# Reshaping an antibody interface against a bacterial carrier domain

Target, a bacterial carrier domain-containing protein: MEQLDTTIFEALLAVAPEADPAALDPERPFRDQIDIDSVDFLNFVLGLEKRLNISVPDLEYPQLSTLAGCRAFLARAVESC

Starting antibody Fv: VH: QVQLQESGPGLVKPSETLSLTCTVSGFSVSSYELHWVRQAPGKGLEWLGVIDKSGKTTYNTPFTSRLTISVDTSKNQFSLKLSSVTAADTAVYYCARTERPTFDHWGQGTLVTVSS VL: EIVLTQSPDFQSVTPKEKVTITCRASQSIFMNLHWYQQKPDQSPKLLIKHISVLDSGIPSRFSGSGSGTDFTLTINSLEAEDAATYYCQQVGPGSITFGQGTKLEIK

Predicted structure:
Amino acid sequence: MEQLDTTIFEALLAVAPEADPAALDPERPFRDQIDIDSVDFLNFVLGLEKRLNISVPDLEYPQLSTLAGCRAFLARAVESC
Amino acid sequence: QVQLQESGPGLVKPSETLSLTCTVSGFSVSSYELHWVRQAPGKGLEWLGVIDKSGKTTYNTPFTSRLTISVDTSKNQFSLKLSSVTAADTAVYYCARTERPTFDHWGQGTLVTVSS
Amino acid sequence: EIVLTQSPDFQSVTPKEKVTITCRASQSIFMNLHWYQQKPDQSPKLLIKHISVLDSGIPSRFSGSGSGTDFTLTINSLEAEDAATYYCQQVGPGSITFGQGTKLEIK
């Protein structure tokens, strides 16, 4: 959990450096809380893939729109390795 | 030069199984998510399903009982089987790949007609 | 499942006109809305990805915009070769869906 959170926040801050991860509502979409566009979101996902050496399936992209969704997806993806 | 090419019978009898193969070149079937999409004559695009890089399949809800997508990495091919076909399954069938999740490359499409 | 409804279904257009096609989603979409062009007897061709990013080689007269449930494809000055059917596409939980299509014909 905490290791995954560190990775998520690093990838997020790389595309939205003014974000405050501690202020995020885990259940709300990132786009409703921080200034992130579609290219930033794509680069966020690419950043997760690179940092964790994983591939995110197409159908999982919507789940990654919230912090809670990222935690749930990445917990499953890392354990499968 | 990424290419996808559909092959299979153009005519299938009702109640039989429609079987198509997509042969790919310029990339490995194991490196991309691979989809089947169809288009009935004069109609729009309908997504059928996907096989992901790990071999996991996800099918569009109306097809879950009839559709099988599989991959053959040794031949660099993936395939579609649709059982118990009716005239409503007459369509042009496309294989396609996605990246980020857009369909960046499509096959030419092959018309399959379901008729007695 | 997210349903995409395009408007209009069909439009007869004159070259050099500005054309706007809409795509409305039944639920809010997070950035995974894409546009394809399909000419008769051809495979679909990716036009715009992620709402507003033109694919490589797509003319600048095409643009996309929108958020939430409402998205638009705009052709700023129509060319004759733009006569085609246009589809929006989204990725939702567990499925991919396309709009029903918008056919543009030249007057």

The site combined hydrophobic helical residues, including Phe41, Leu42, Leu59, Tyr61 and Pro62, with charged ones such as Arg31 and Asp58. VH gripped the region around Asp58, while VL reached from Leu59 to Arg31 and Ser38.

All structures and outcomes here were computed rather than measured, so every statement about binding is a prediction. Antibody residues carry a VH or VL label, unlabelled residues belong to the target, and numbering is sequential along each chain.

## Trial 1: VL Met31Gln

VL Met31Gln, in CDR-L1, lowered predicted affinity relative to the starting design and was dropped. Methionine had rested against Ile36, Asp37, Ser38 and Phe41, whereas glutamine lay against Pro62 instead. A polar amide was probably a poorer match for the surface around Phe41.

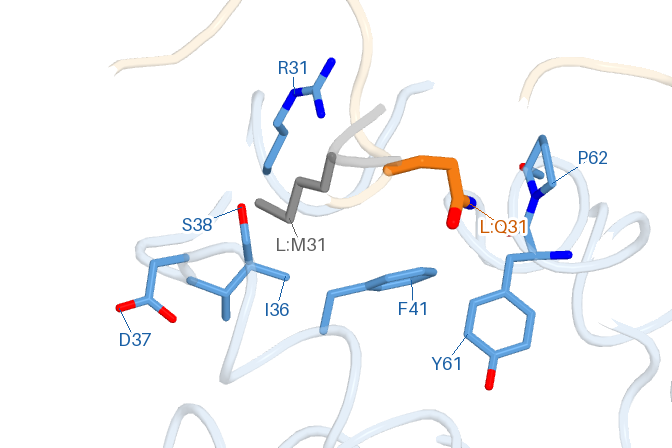
VL Met31Gln near Ile36, Ser38, Phe41 and Pro62, with the old side chain gray, the new one orange and target residues blue. Each close-up shows one of several predicted models, with close polar atoms joined by dashes; the text goes by what most predictions agree on, which may be fewer bonds.

## Trial 2: VH Glu33Tyr/VL Ser95Thr

With VH Glu33Tyr/VL Ser95Thr, predicted affinity was much lower, and the starting design stayed. The CDR-H1 glutamate had contacted Pro57 and hydrogen-bonded to the Asp58 backbone, while the CDR-L3 serine only grazed Leu59. The mutant could not be placed reliably on the target, leaving no new contacts to interpret.

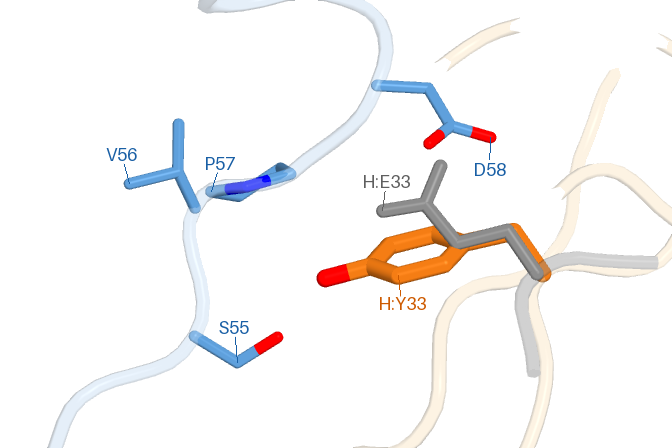
VH Glu33Tyr beside target Ser55, Val56, Pro57 and Asp58.

## Trial 3: VL Asn32Phe

VL Asn32Phe gave higher predicted affinity and was carried forward. This CDR-L1 asparagine had scarcely reached Pro62, but phenylalanine settled against Phe41, Leu42, Tyr61 and Pro62. The gain may have come from covering that hydrophobic patch, or simply from removing an asparagine that suited the position poorly.

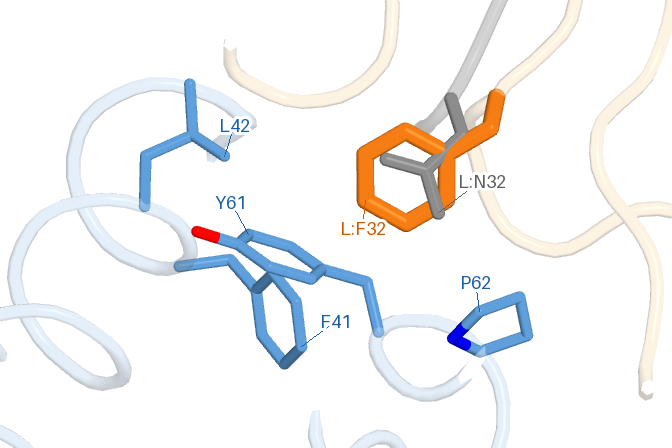
VL Asn32Phe among target Phe41, Leu42, Tyr61 and Pro62.

## Trial 4: VL Phe32Met

VL Phe32Met left predicted affinity about level with the best design so far, so phenylalanine stayed. Methionine kept only the Tyr61 contact, while neighbouring VL Met31 shifted toward Arg31, Ile36 and Asp37. The ring's broad coverage appeared to be dispensable.

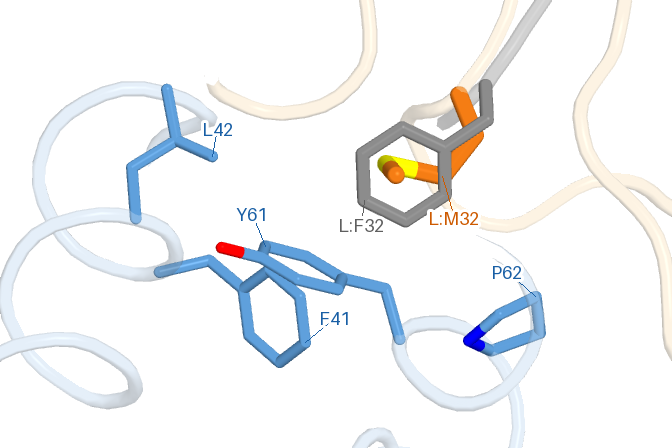
VL Phe32Met with target Phe41, Leu42, Tyr61 and Pro62.

## Trial 5: VH Glu33Ile/VL Phe30Leu

Predicted affinity was far lower for VH Glu33Ile/VL Phe30Leu, and the pair was discarded. Isoleucine's side chain cannot reproduce the glutamate's hydrogen bond, and leucine replaced a CDR-L1 ring that had touched Pro29, Arg31, Phe41 and Ser65. Either change could have mattered, and no trustworthy bound arrangement emerged.

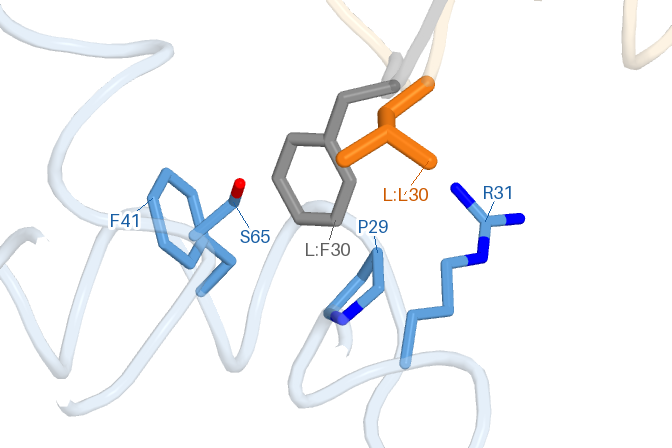
VL Phe30Leu near target Pro29, Arg31, Phe41 and Ser65.

## Trial 6: VH Asp52Asn/VL Ile96Leu

VH Asp52Asn/VL Ile96Leu lowered predicted affinity and was not kept. The CDR-H2 residue only brushed Pro57 in either form. In CDR-L3, isoleucine had sat against Leu59, which leucine hardly reached. Looser packing is a plausible cause, although the mutations were not separated.

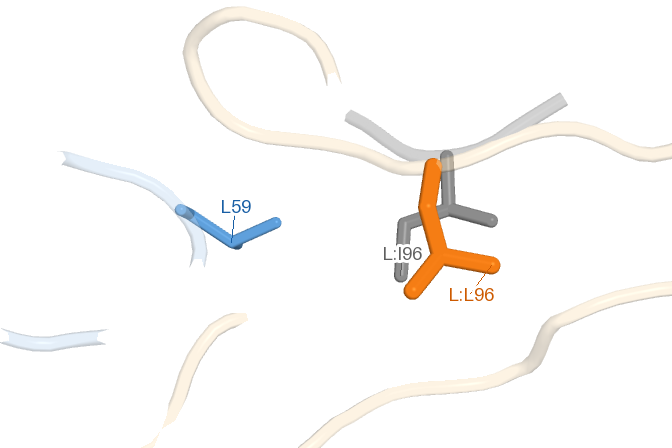
VL Ile96Leu beside target Leu59.

## Trial 7: VH Pro101Thr

Predicted affinity was higher with VH Pro101Thr, which joined VL Asn32Phe in the best design so far. Threonine preserved this CDR-H3 position's contacts with Asp58 and Tyr61 and added a hydrogen bond from its backbone to Asp58. Proline lacks a backbone NH, so supplying one with a small side chain may have helped. Adjacent VH Arg100 also came to rest against Tyr61.

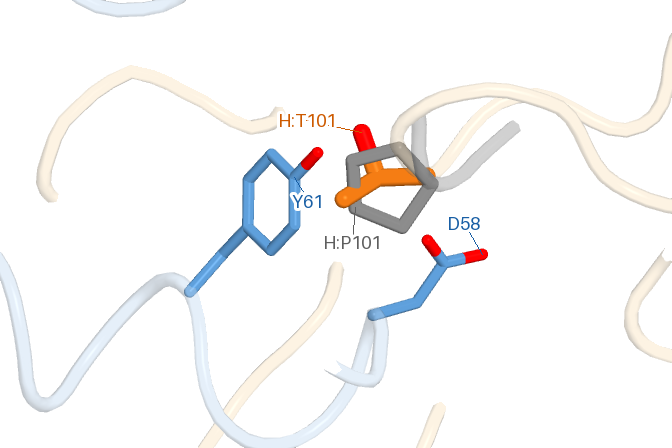
VH Pro101Thr with target Asp58 and Tyr61.

## Trial 8: VH Glu33Tyr

On its own, VH Glu33Tyr made predicted affinity much lower and was rejected. Tyrosine still touched Pro57 and formed hydrogen bonds to Ser55 and the Val56 backbone, but it lost hold of Asp58. Glutamate's fit and its bond to the Asp58 backbone apparently outweighed the cost of placing like charges close together.

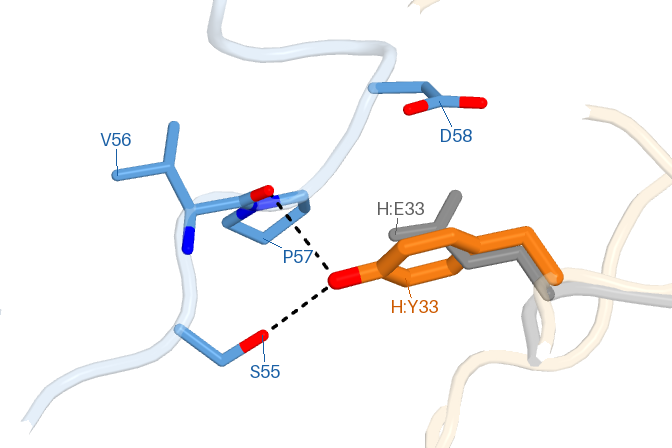
VH Glu33Tyr along the target stretch from Ser55 to Asp58.

## Trial 9: VH Thr101Leu/VL Phe32Ile

The combination VH Thr101Leu/VL Phe32Ile had lower predicted affinity and was set aside. Leucine retained threonine's contacts, including the backbone bond to Asp58. Isoleucine gave up Phe41, Tyr61 and Pro62 and merely skimmed Ser38. The visible losses were mostly in VL, but that did not establish which mutation was responsible.

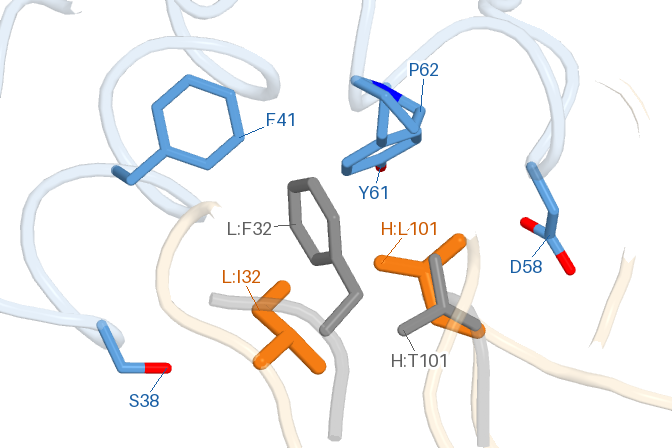
VH Thr101Leu/VL Phe32Ile with target Ser38, Phe41, Asp58, Tyr61 and Pro62.

## Trial 10: VL Ile29Leu/Gly94Lys

VL Ile29Leu/Gly94Lys made little difference to predicted affinity, and neither mutation was retained. The CDR-L1 position lost its backbone hydrogen bond to Arg31, suggesting that this bond contributed little. The CDR-L3 position remained at the fringe of Leu59.

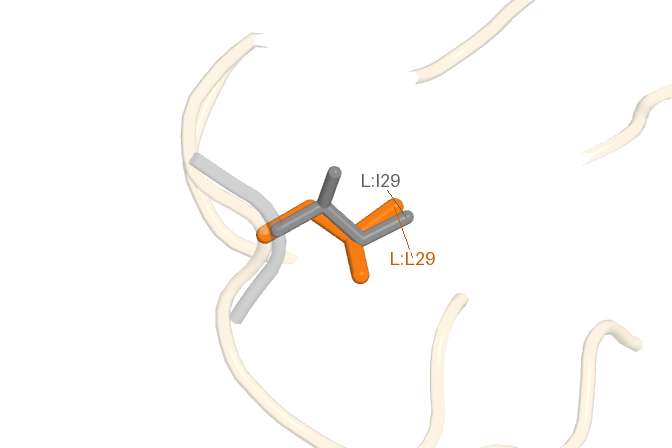
VL Ile29Leu, with no target residue near enough to be drawn.

## Trial 11: VL Phe32Val

Predicted affinity was essentially unchanged by VL Phe32Val, and phenylalanine remained. Valine lost Phe41 and Pro62 and made only glancing contact with Tyr61. New hydrogen bonds, from VH Lys53 to Ser55 and from the VL Met31 backbone to Ser38, may have compensated.

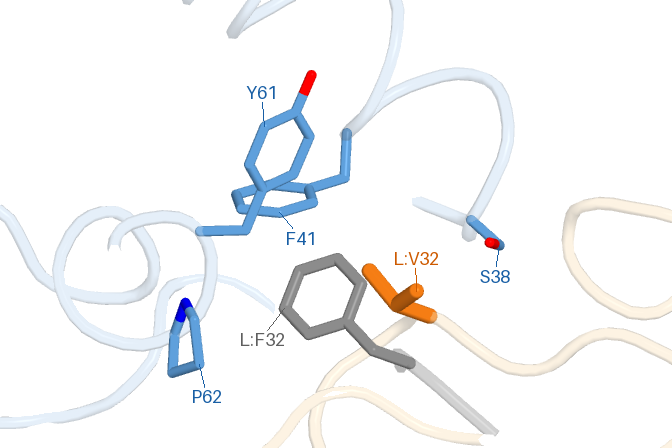
VL Phe32Val near target Ser38, Phe41, Tyr61 and Pro62.

## Trial 12: VL Met31Phe/Ile51Glu

VL Met31Phe/Ile51Glu produced higher predicted affinity, and both mutations were carried forward. Phenylalanine kept methionine's contacts with Arg31, Asp37 and Ser38 and exchanged Ile36 for Phe41. In CDR-L2, where isoleucine had made no consistent contact, glutamate formed a salt bridge with Arg31. Aromatic packing, charge pairing or both could explain the gain.

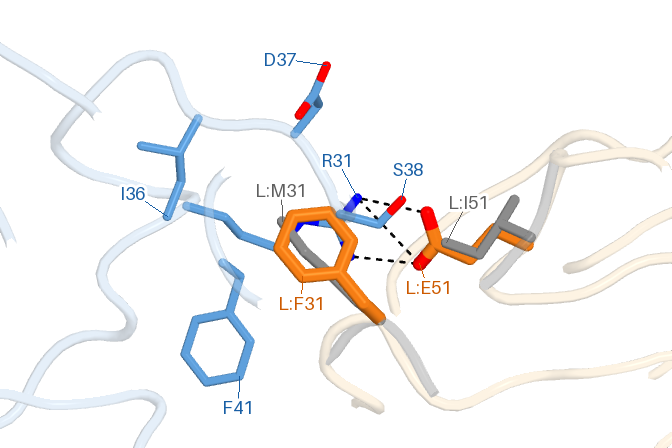
VL Met31Phe/Ile51Glu with target Arg31, Ile36, Asp37, Ser38 and Phe41.

## Trial 13: VH Thr98His

With VH Thr98His in CDR-H3, predicted affinity was lower, so threonine stayed. Histidine still hydrogen-bonded to Asp58 and also pressed against it, and the VH Arg100 backbone gained a bond to the same residue. These added contacts do not explain the decline.

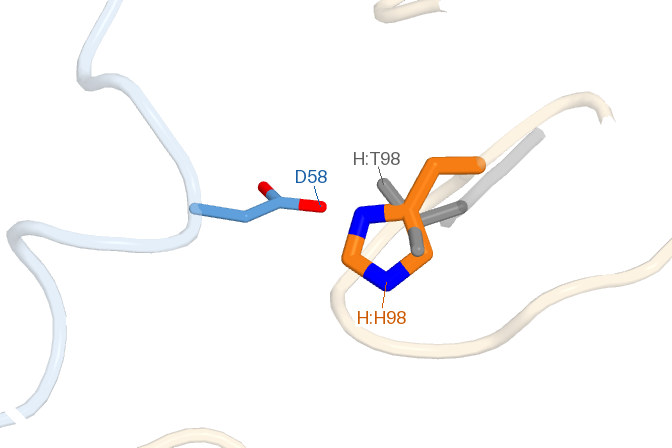
VH Thr98His beside target Asp58.

## Trial 14: VL Phe31Lys

VL Phe31Lys lowered predicted affinity and was dropped. The ring had covered Arg31, Asp37, Ser38 and Phe41, whereas lysine only just reached Arg31. As with glutamine earlier, a polar side chain seemed unable to replace that packing, and a positive charge near Arg31 may have added a penalty.

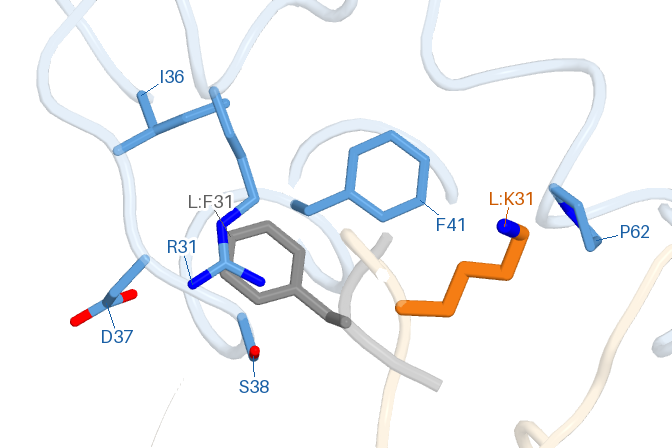
VL Phe31Lys near target Arg31, Asp37, Ser38 and Phe41.

## Trial 15: VL Val53Leu

After VL Val53Leu, predicted affinity was about the same, and valine was retained. This CDR-L2 residue went from brushing Ser38 to lying against Val39. Extra hydrophobic contact at this edge of the site brought no evident benefit.

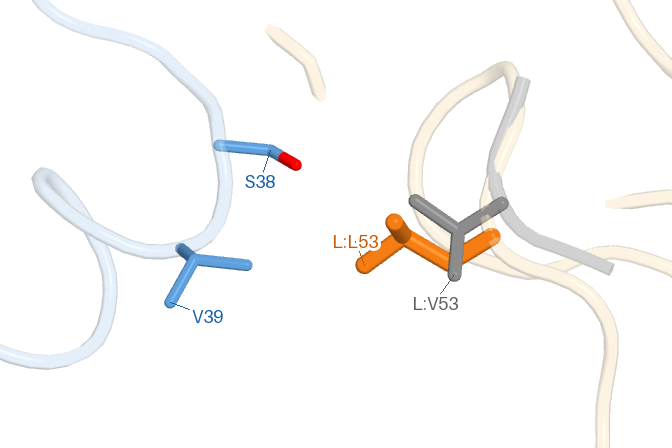
VL Val53Leu with target Ser38 and Val39.

## Trial 16: VL Phe32Gln

VL Phe32Gln roughly matched the best design so far in predicted affinity and was not adopted. Glutamine held on to Tyr61 but not Phe41 or Pro62. With methionine, valine and glutamine all tolerated, the position did not seem to need a ring, or even a hydrophobic residue. The contacts leave unclear why asparagine fared worse.

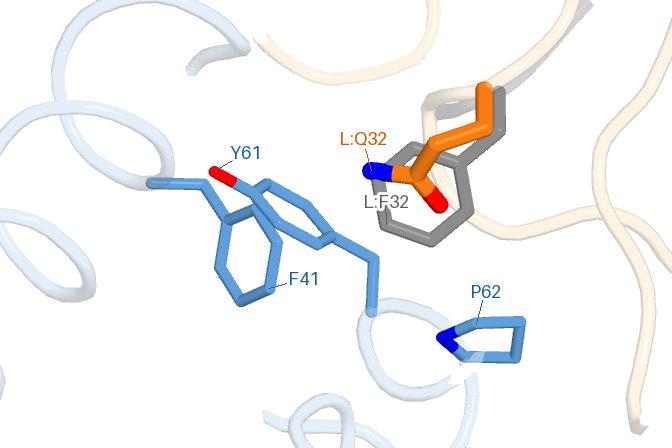
VL Phe32Gln among target Phe41, Tyr61 and Pro62.

## Trial 17: VH Thr101Leu

VH Thr101Leu alone gave lower predicted affinity, so threonine was kept. Leucine still touched Asp58 and Tyr61 but lost the backbone hydrogen bond. That bond had survived with leucine in trial 9, which also fared worse, so threonine's small size or polarity may matter too.

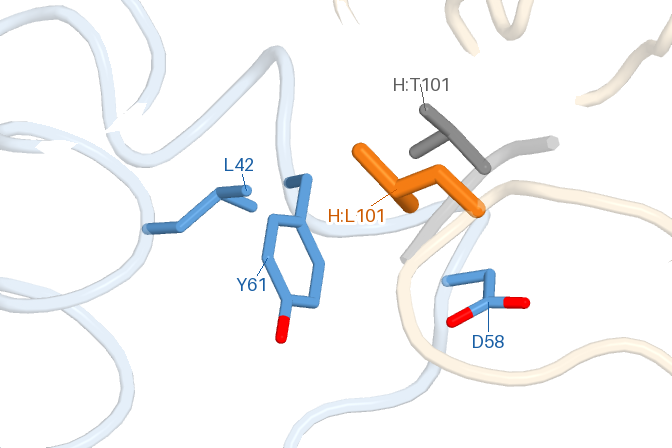
VH Thr101Leu near target Leu42, Asp58 and Tyr61.

## The resulting design

The overall best design came from trial 12 and carried VH Pro101Thr and VL Met31Phe/Asn32Phe/Ile51Glu. Its predicted affinity was much higher than the starting design's, and its interface was modelled with confidence.

Final sequences: VH: QVQLQESGPGLVKPSETLSLTCTVSGFSVSSYELHWVRQAPGKGLEWLGVIDKSGKTTYNTPFTSRLTISVDTSKNQFSLKLSSVTAADTAVYYCARTERTTFDHWGQGTLVTVSS VL: EIVLTQSPDFQSVTPKEKVTITCRASQSIFFFLHWYQQKPDQSPKLLIKHESVLDSGIPSRFSGSGSGTDFTLTINSLEAEDAATYYCQQVGPGSITFGQGTKLEIK

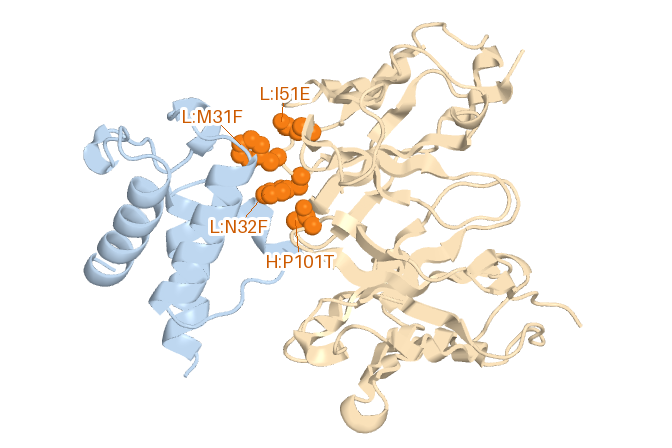
The final complex, with the target pale blue, the binder pale orange and the side chains that differ from the start as orange spheres.

## What this target wants from a binder

Around Asp58, the predictions favored glutamate at VH 33, bonded to the target backbone, and small polar threonines at VH 98 and VH 101. Around Arg31 and Phe41, they favored a large nonpolar residue at VL 31, with the best result coming from phenylalanine together with glutamate at VL 51. VL 32 preferred phenylalanine to asparagine but accepted several alternatives.

VL Phe30 against Pro29 and Phe41, and VL Ile96 against Leu59, looked worth preserving, although each was changed only alongside another mutation. VH Thr58, VH Arg100, VL His50 and VL Val91 completed the interface but were never varied.

The predictions argued most strongly against tyrosine at VH 33, and every trial that removed that glutamate fared much worse. They also disfavored glutamine or lysine at VL 31, histidine at VH 98 and leucine at VH 101.